Mutations in a helical minibinder against an ArnR1-like winged helix-turn-helix protein

The chosen site on this ArnR1-like winged helix-turn-helix domain-containing protein, from unclassified Candidatus Bathyarchaeota, mixes aromatic and aliphatic side chains with lysines and polar amides, mostly on helices. A binder has to cover the nonpolar surface without stranding the polar groups away from water or a partner. All structures and outcomes were computed, with effects on binding inferred from the scored interfaces of predicted complexes rather than measured.

Target sequence: MEAHYYVCDLRMSIRRSKFEIYIDIMSLIKNGIHIPTRIMYNANLSWKPLKEILKSLCLQGVIQETSGNGDDKRTKRNYVLTEKGENILRYFNKAKCLMEEAPLIRN

Starting binder, 76 residues: SNDDFYYAFALLLALVEIAKREGGNPRRVIRAAIRAIARIIEAADDDDDDDDSDDPDDDIFFEAFIEIVDVITKSA

This is the structural model for those sequences.
């Protein structure tokens, strides 16, 4: 029985956790990819899951929807990070770095 | 799964260490982390008619992470 090779899957083509998908989307928005169709392409998501994630991120206050530079009926649904969202990205990166300093045994 | 659960714990523990290093109010951060860990354990151990639905643990983890970061930034 080779339970240890189950852990080895982590390095190859690992499913992103939903948390990491959230972080990826926030990172895209931070980097200027504000429009949902662009986010879809860059995050490799279809519309339905992206819509749910954007809704959740807005509800939690880490991003917010803005109008494009028009008030308007064209309804450019842009997204920007809030200060809270910036903090989430910052602390996520700090936490990942700290985790990599403390090696873990997976058994 | 155990791998996701372990990853979630490691991240939350790392946040607590960061809060201690940054000189905020670590008591509030530690309390928030303990509550978050308890919710995650409860969700992982819950067998009460949890009906094959997609795993809610990912949402609980993200919410916990946000909550702890919020405590860190407001404590500073």
């Amino acid at each position: 029985m080779e339970a240890h090779y189950y852990v080895c899957d982590l390095r190859m083509s690992i499913r992103r956790s939903k948390f990491e998908i959230y972080i990826d989307i926030m990172s895209l928005i931070k980097n200027g990819i504000h429009i949902p169709t662009r986010i879809m392409y860059n995050a490799n998501l279809s519309w339905k899951p992206l819509k749910e994630i954007l809704k959740s991120l807005c509800l939690q206050g880490v991003i917010q929807e803005t109008s494009g530079n028009g008030d308007d009926k064209r309804t450019k649904r842009n997204y920007v990070l809030t200060e809270k969202g910036e903090n989430i990205l910052r602390y996520f990166n700090k936490a990942k770095c700290l985790m990599e300093e403390a090696p873990l045994i997976r058994n | 799964s155990n791998d996701d659960f372990y990853y979630a714990f490691a991240l939350l523990l790392a946040l607590v260490e960061i809060a201690k290093r940054e000189g905020g109010n670590p008591r509030r951060v530690i309390r928030a982390a303990i509550r978050a860990i308890a919710r995650i354990i409860e969700a992982a151990d819950d067998d009460d008619d949890d009906d094959d639905s997609d795993d809610p643990d990912d949402d609980i983890f993200f919410e916990a992470f946000i909550e702890i970061v919020d405590v860190i930034t407001k404590s500073a």

The binder engaged the target through helices 1 and 3. Each mutant was made from, and compared with, the reference, meaning the best design up to that point, and was set aside unless stated otherwise.

D58S scored about level with the reference. Binder Asp58, in helix 3, lay against target Lys18, and serine did the same. The carboxylate was apparently dispensable, perhaps because the salt bridge to that lysine came from binder Asp59.

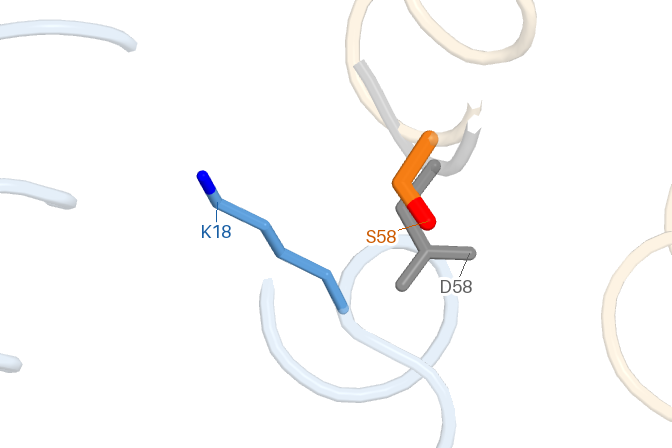
The D58S mutation beside target Lys18, with the old side chain in gray, the new one in orange and target residues in blue. Here and below, any dashes link polar atoms that lie close in one sampled model; the text counts only contacts that most of the models share.

I72V was predicted to be tolerated. Near the end of binder helix 3, both isoleucine and valine rested on target Tyr91, suggesting that the smaller branched side chain sufficed to cover this part of the ring.

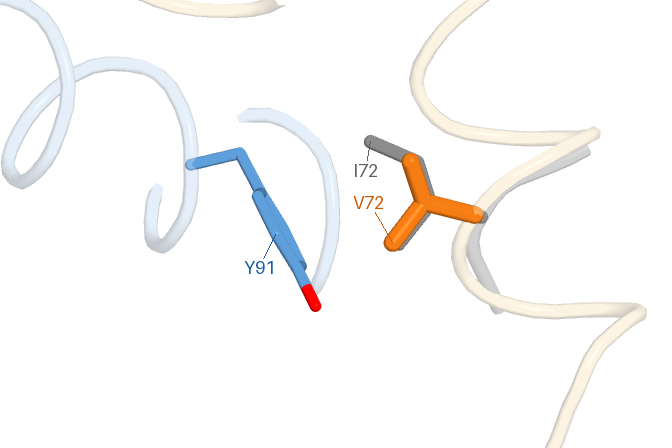
The I72V mutation beside target Tyr91.

R21W/E22W was predicted to bind far worse. In binder helix 1, Arg21 had only grazed target Leu98, and Trp21 found no lasting partner. Glu22 had packed against target Tyr91, hydrogen-bonded to it and formed a salt bridge with target Lys94, whereas Trp22 retained only the packing. A new hydrogen bond from binder Asp58 to the target Lys18 backbone did not compensate. Losing the glutamate's polar interactions was a plausible cause, although neither mutation was tested alone.

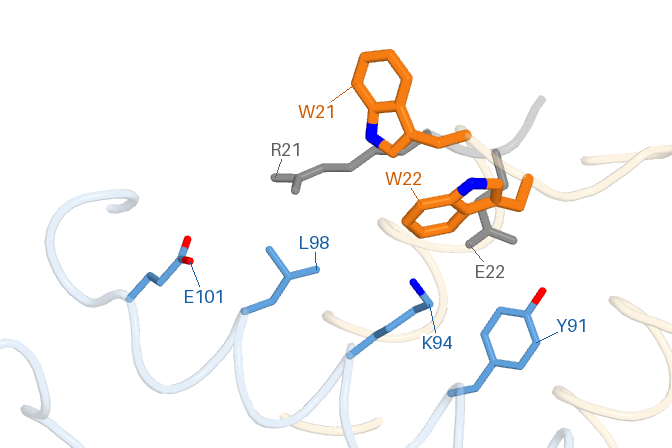
The R21W/E22W mutations with target Tyr91, Lys94, Leu98 and Glu101.

R21K/F65P scored far below the reference. The complex could not be modelled with confidence, so the new contacts were unknown. Binder Phe65, in the middle of helix 3, had filled a hydrophobic patch formed by target Phe19, Ile88 and Phe92. Proline lacks both the aromatic ring and the backbone amide hydrogen that a helix needs, making it a likelier culprit than the conservative lysine, but the two were not separated.

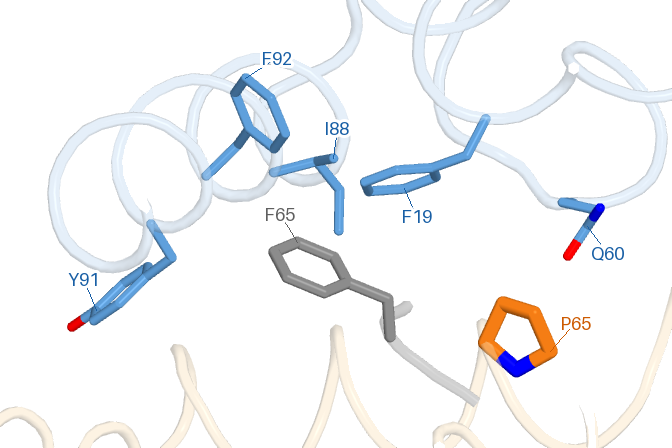
The F65P mutation, overlaid on the earlier design's pose, with target Phe19, Gln60, Ile88, Tyr91 and Phe92.

With I66F, the modelled interaction became weaker. Binder Ile66, in helix 3, had fitted against target Gln60, Val62 and Ile88. Phenylalanine reached the same residues, but the hydrogen bond between binder Asp59 and target Tyr22 disappeared. The rigid ring may have matched this surface less well and shifted the helix.

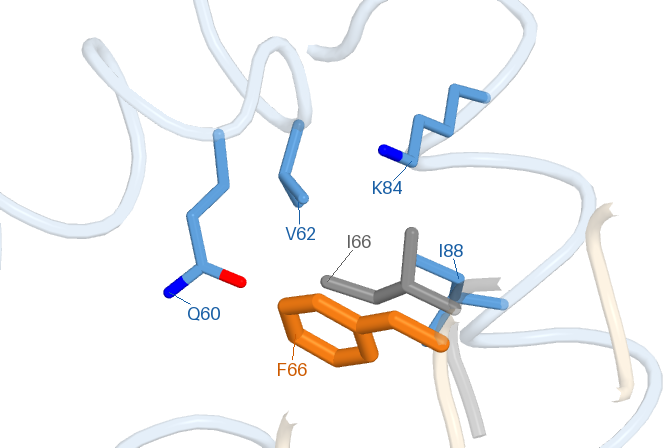
The I66F mutation with target Gln60, Val62, Lys84 and Ile88.

N2L left the score essentially unchanged. Neither asparagine nor leucine at the start of binder helix 1 engaged the target consistently. The hydrogen bond from binder Asp58 to the target Lys18 backbone appeared again, without evident benefit.

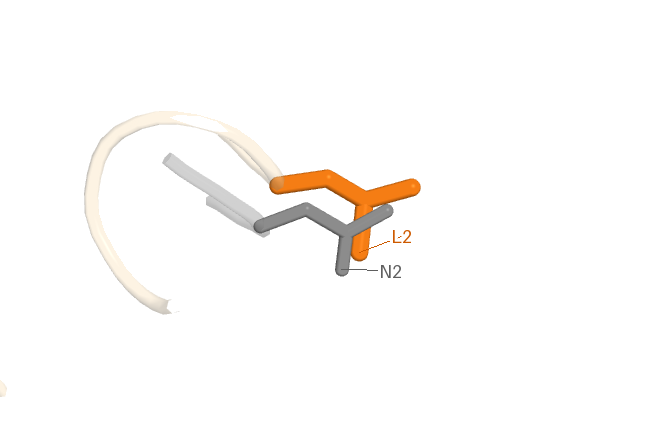
The N2L mutation, with no target residue near enough to be drawn.

I66P was predicted to be damaging. Proline kept the contact with target Ile88 but lost those with Gln60 and Val62. Binder Phe62 also left target Phe19, and binder Asp59 lost its hydrogen bond to target Tyr22, although binder Asp57 gained one to target Ser17. Together with I66F, this suggested that position 66 helped seat helix 3, and that isoleucine did so better than either a bulkier ring or a smaller, helix-distorting residue.

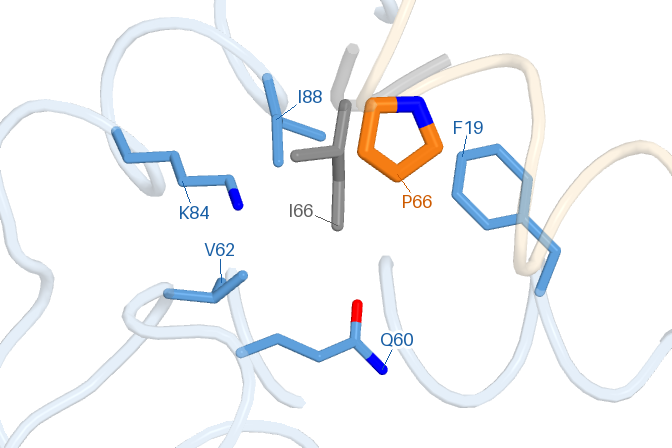
The I66P mutation with target Phe19, Gln60, Val62, Lys84 and Ile88.

A10R/E63D was comparable to the reference by the score. In binder helix 1, Arg10 preserved the alanine's packing against target Met99 and added a hydrogen bond to that residue's backbone. In helix 3, Asp63 only brushed target Gln60, as the glutamate had. The added hydrogen bond brought the pair no net gain, possibly because water could satisfy the same groups.

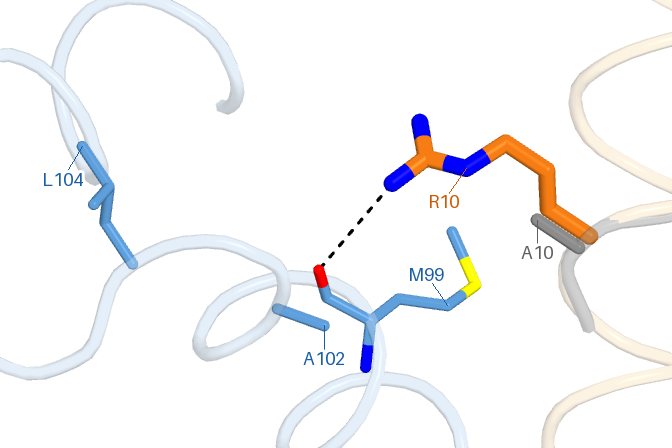
The A10R mutation with target Met99, Ala102 and Leu104.

F61Y was predicted to bind better and became the reference. Binder Tyr61, in helix 3, stayed against target Phe19, preserving the aromatic contact while adding a hydroxyl for which no target partner was seen. Binder Asp58 gained the hydrogen bond to the target Lys18 backbone, but this had also appeared with N2L, which brought no improvement. The contacts therefore did not fully explain the gain.

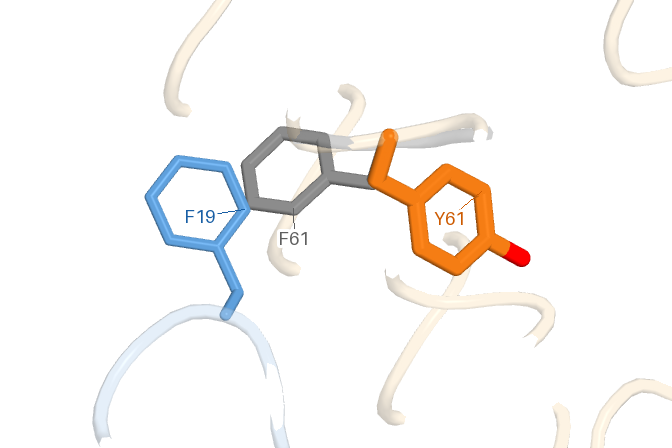
The F61Y mutation beside target Phe19.

I37L, made on the Tyr61 reference, was predicted to be neutral. This exchange of hydrophobic isomers lay in binder helix 2, where neither side chain had a persistent target contact. Binder Asp4 came to rest against target Ser17, with little apparent consequence.

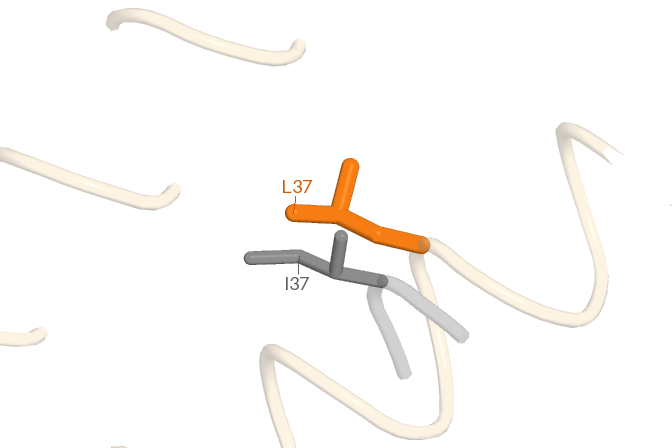
The I37L mutation, with no target residue close enough to be shown.

A33L/I37L also scored close to the reference. Both helix 2 positions remained off the interface. Elsewhere, binder Asp58 lost its hydrogen bond to the backbone of target Lys18, and binder Asp59 lost its salt bridge with that lysine. These polar interactions thus seemed to contribute little.

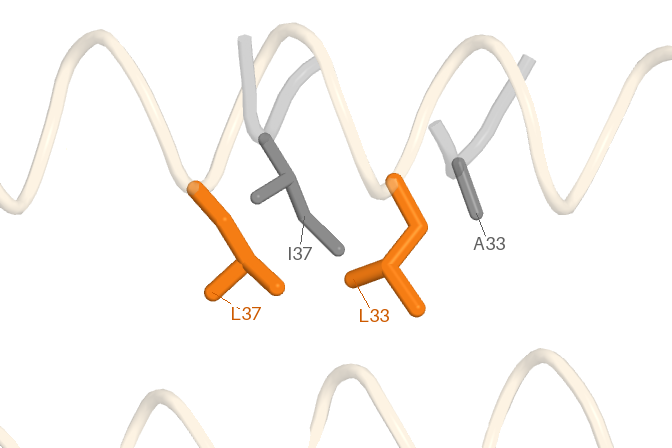
The A33L/I37L mutations, with no target residue within drawing distance.

Y61M was inferior by the score. Methionine still touched target Phe19, and binder Asp58 gained a contact with target Ser17. A flexible thioether may have complemented the target's ring less well than flat, rigid tyrosine. Since tyrosine had also outscored phenylalanine, aromaticity alone could not account for the preference.

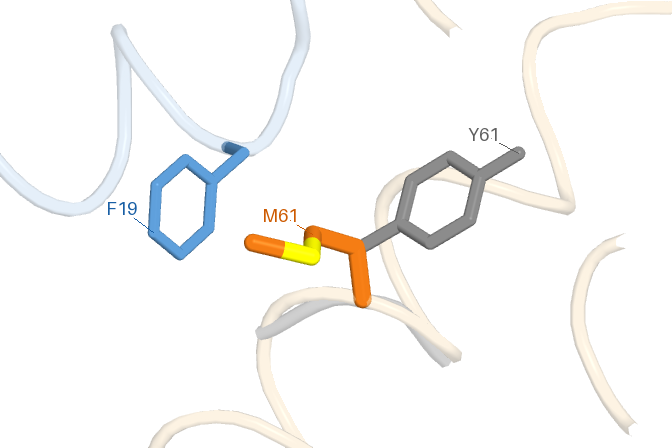
The Y61M mutation beside target Phe19.

A38R made no appreciable difference to the modelled interaction. Despite its length and positive charge, arginine in binder helix 2 found no regular partner on the target, just as alanine had not. The contact between binder Asp58 and target Ser17 recurred.

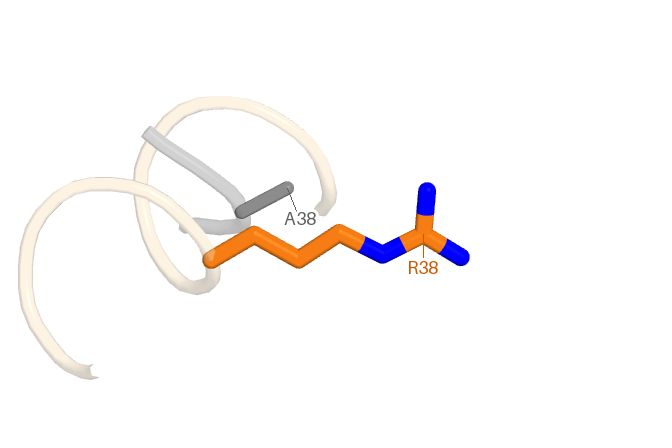
The A38R mutation, with no target residue near enough to be drawn.

I34A/A76Q was predicted to be advantageous, and both mutations were carried into the new reference. Position 34, in binder helix 2, stayed off the interface with either side chain. At the binder's C terminus, Gln76 lightly touched target Tyr91, where alanine had made no sustained contact. Glutamine may have extended the coverage of that ring, or the smaller Ala34 may have altered the binder's own packing. So faint a contact explained little, and neither mutation could be credited individually.

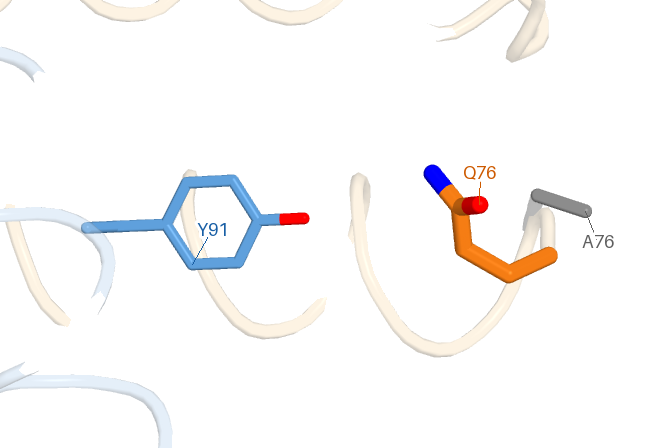
The A76Q mutation beside target Tyr91.

D49F was predicted to be tolerated on this new reference. It replaced a charge with an aromatic ring in the acidic loop between binder helices 2 and 3. Neither residue held a contact with the target, so the added hydrophobic surface went unused at the interface.

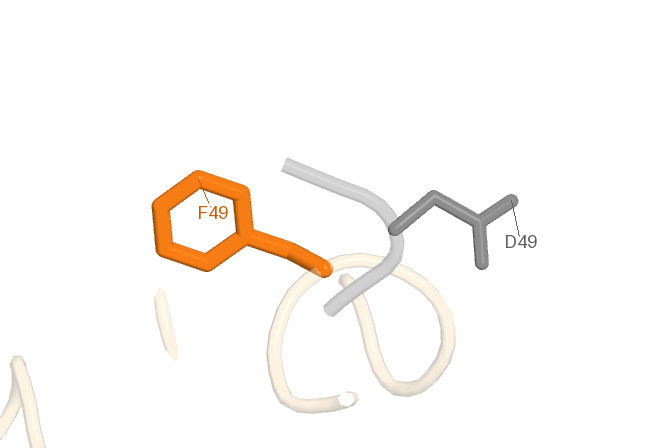
The D49F mutation, with the previous binder overlaid on the new pose and no target residue close enough to be shown.

A33L/D58S scored neither clearly above nor below the reference. Binder Leu33 again stayed away from the target. Ser58 kept the packing against target Lys18 but gave up the hydrogen bond to its backbone, while binder Asp59 gained packing against target Tyr22. This agreed with the earlier signs that the backbone hydrogen bond was optional.

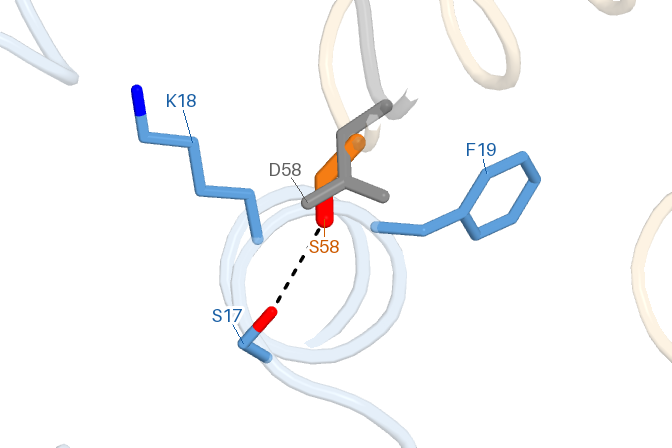
The D58S mutation of A33L/D58S with target Ser17, Lys18 and Phe19.

With D45E/D58S, the modelled interaction was about as strong as before. Lengthening the acidic side chain at position 45, in binder helix 2, produced no target contact. Binder Ser58 once more lay against target Lys18 without the backbone hydrogen bond, so serine appeared acceptable in every background in which it was tried.

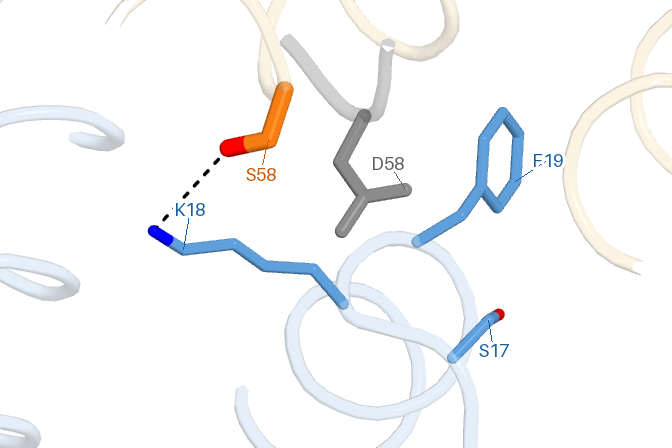
The D58S mutation of D45E/D58S with target Ser17, Lys18 and Phe19.

The best design overall was I34A/F61Y/A76Q. It scored far above the starting binder, and its interface was predicted with confidence.

Final binder sequence: SNDDFYYAFALLLALVEIAKREGGNPRRVIRAAARAIARIIEAADDDDDDDDSDDPDDDIYFEAFIEIVDVITKSQ

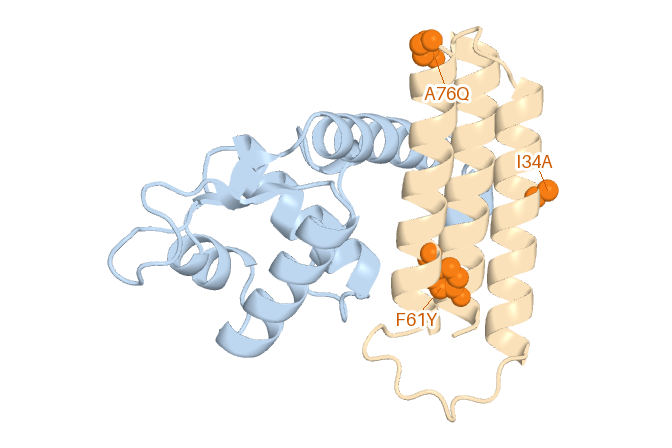
The whole final complex, with the target in pale blue, the binder in pale orange and the side chains that differ from the start as orange spheres.

Taken together, the predictions favored a hydrophobic face on binder helix 3. Tyrosine was the preferred residue at 61, against target Phe19, and isoleucine at 66, against target Gln60, Val62 and Ile88. Binder Phe62 and Phe65 supplied aromatic rings over target Phe19 and Ile88, with Phe65 also reaching Phe92. Binder Val69 and either isoleucine or valine at 72 covered target Tyr91. From helix 1, binder Tyr7, Leu11, Ala14, Leu15 and Ile18 extended the nonpolar surface over target Tyr91, Phe92, Ala95 and Met99, although these positions, like 62 and 69, were never varied.

Among the polar contacts, binder Glu22, paired with target Tyr91 and Lys94, appeared worth preserving on the evidence of a double mutant, whereas the hydrogen bond and salt bridge to target Lys18 appeared expendable. The models also favored keeping Ala34 and Gln76 together, while the other mutations away from the interface had little effect. They argued against proline in the middle of helix 3, phenylalanine at 66, methionine at 61 and paired tryptophans at 21 and 22.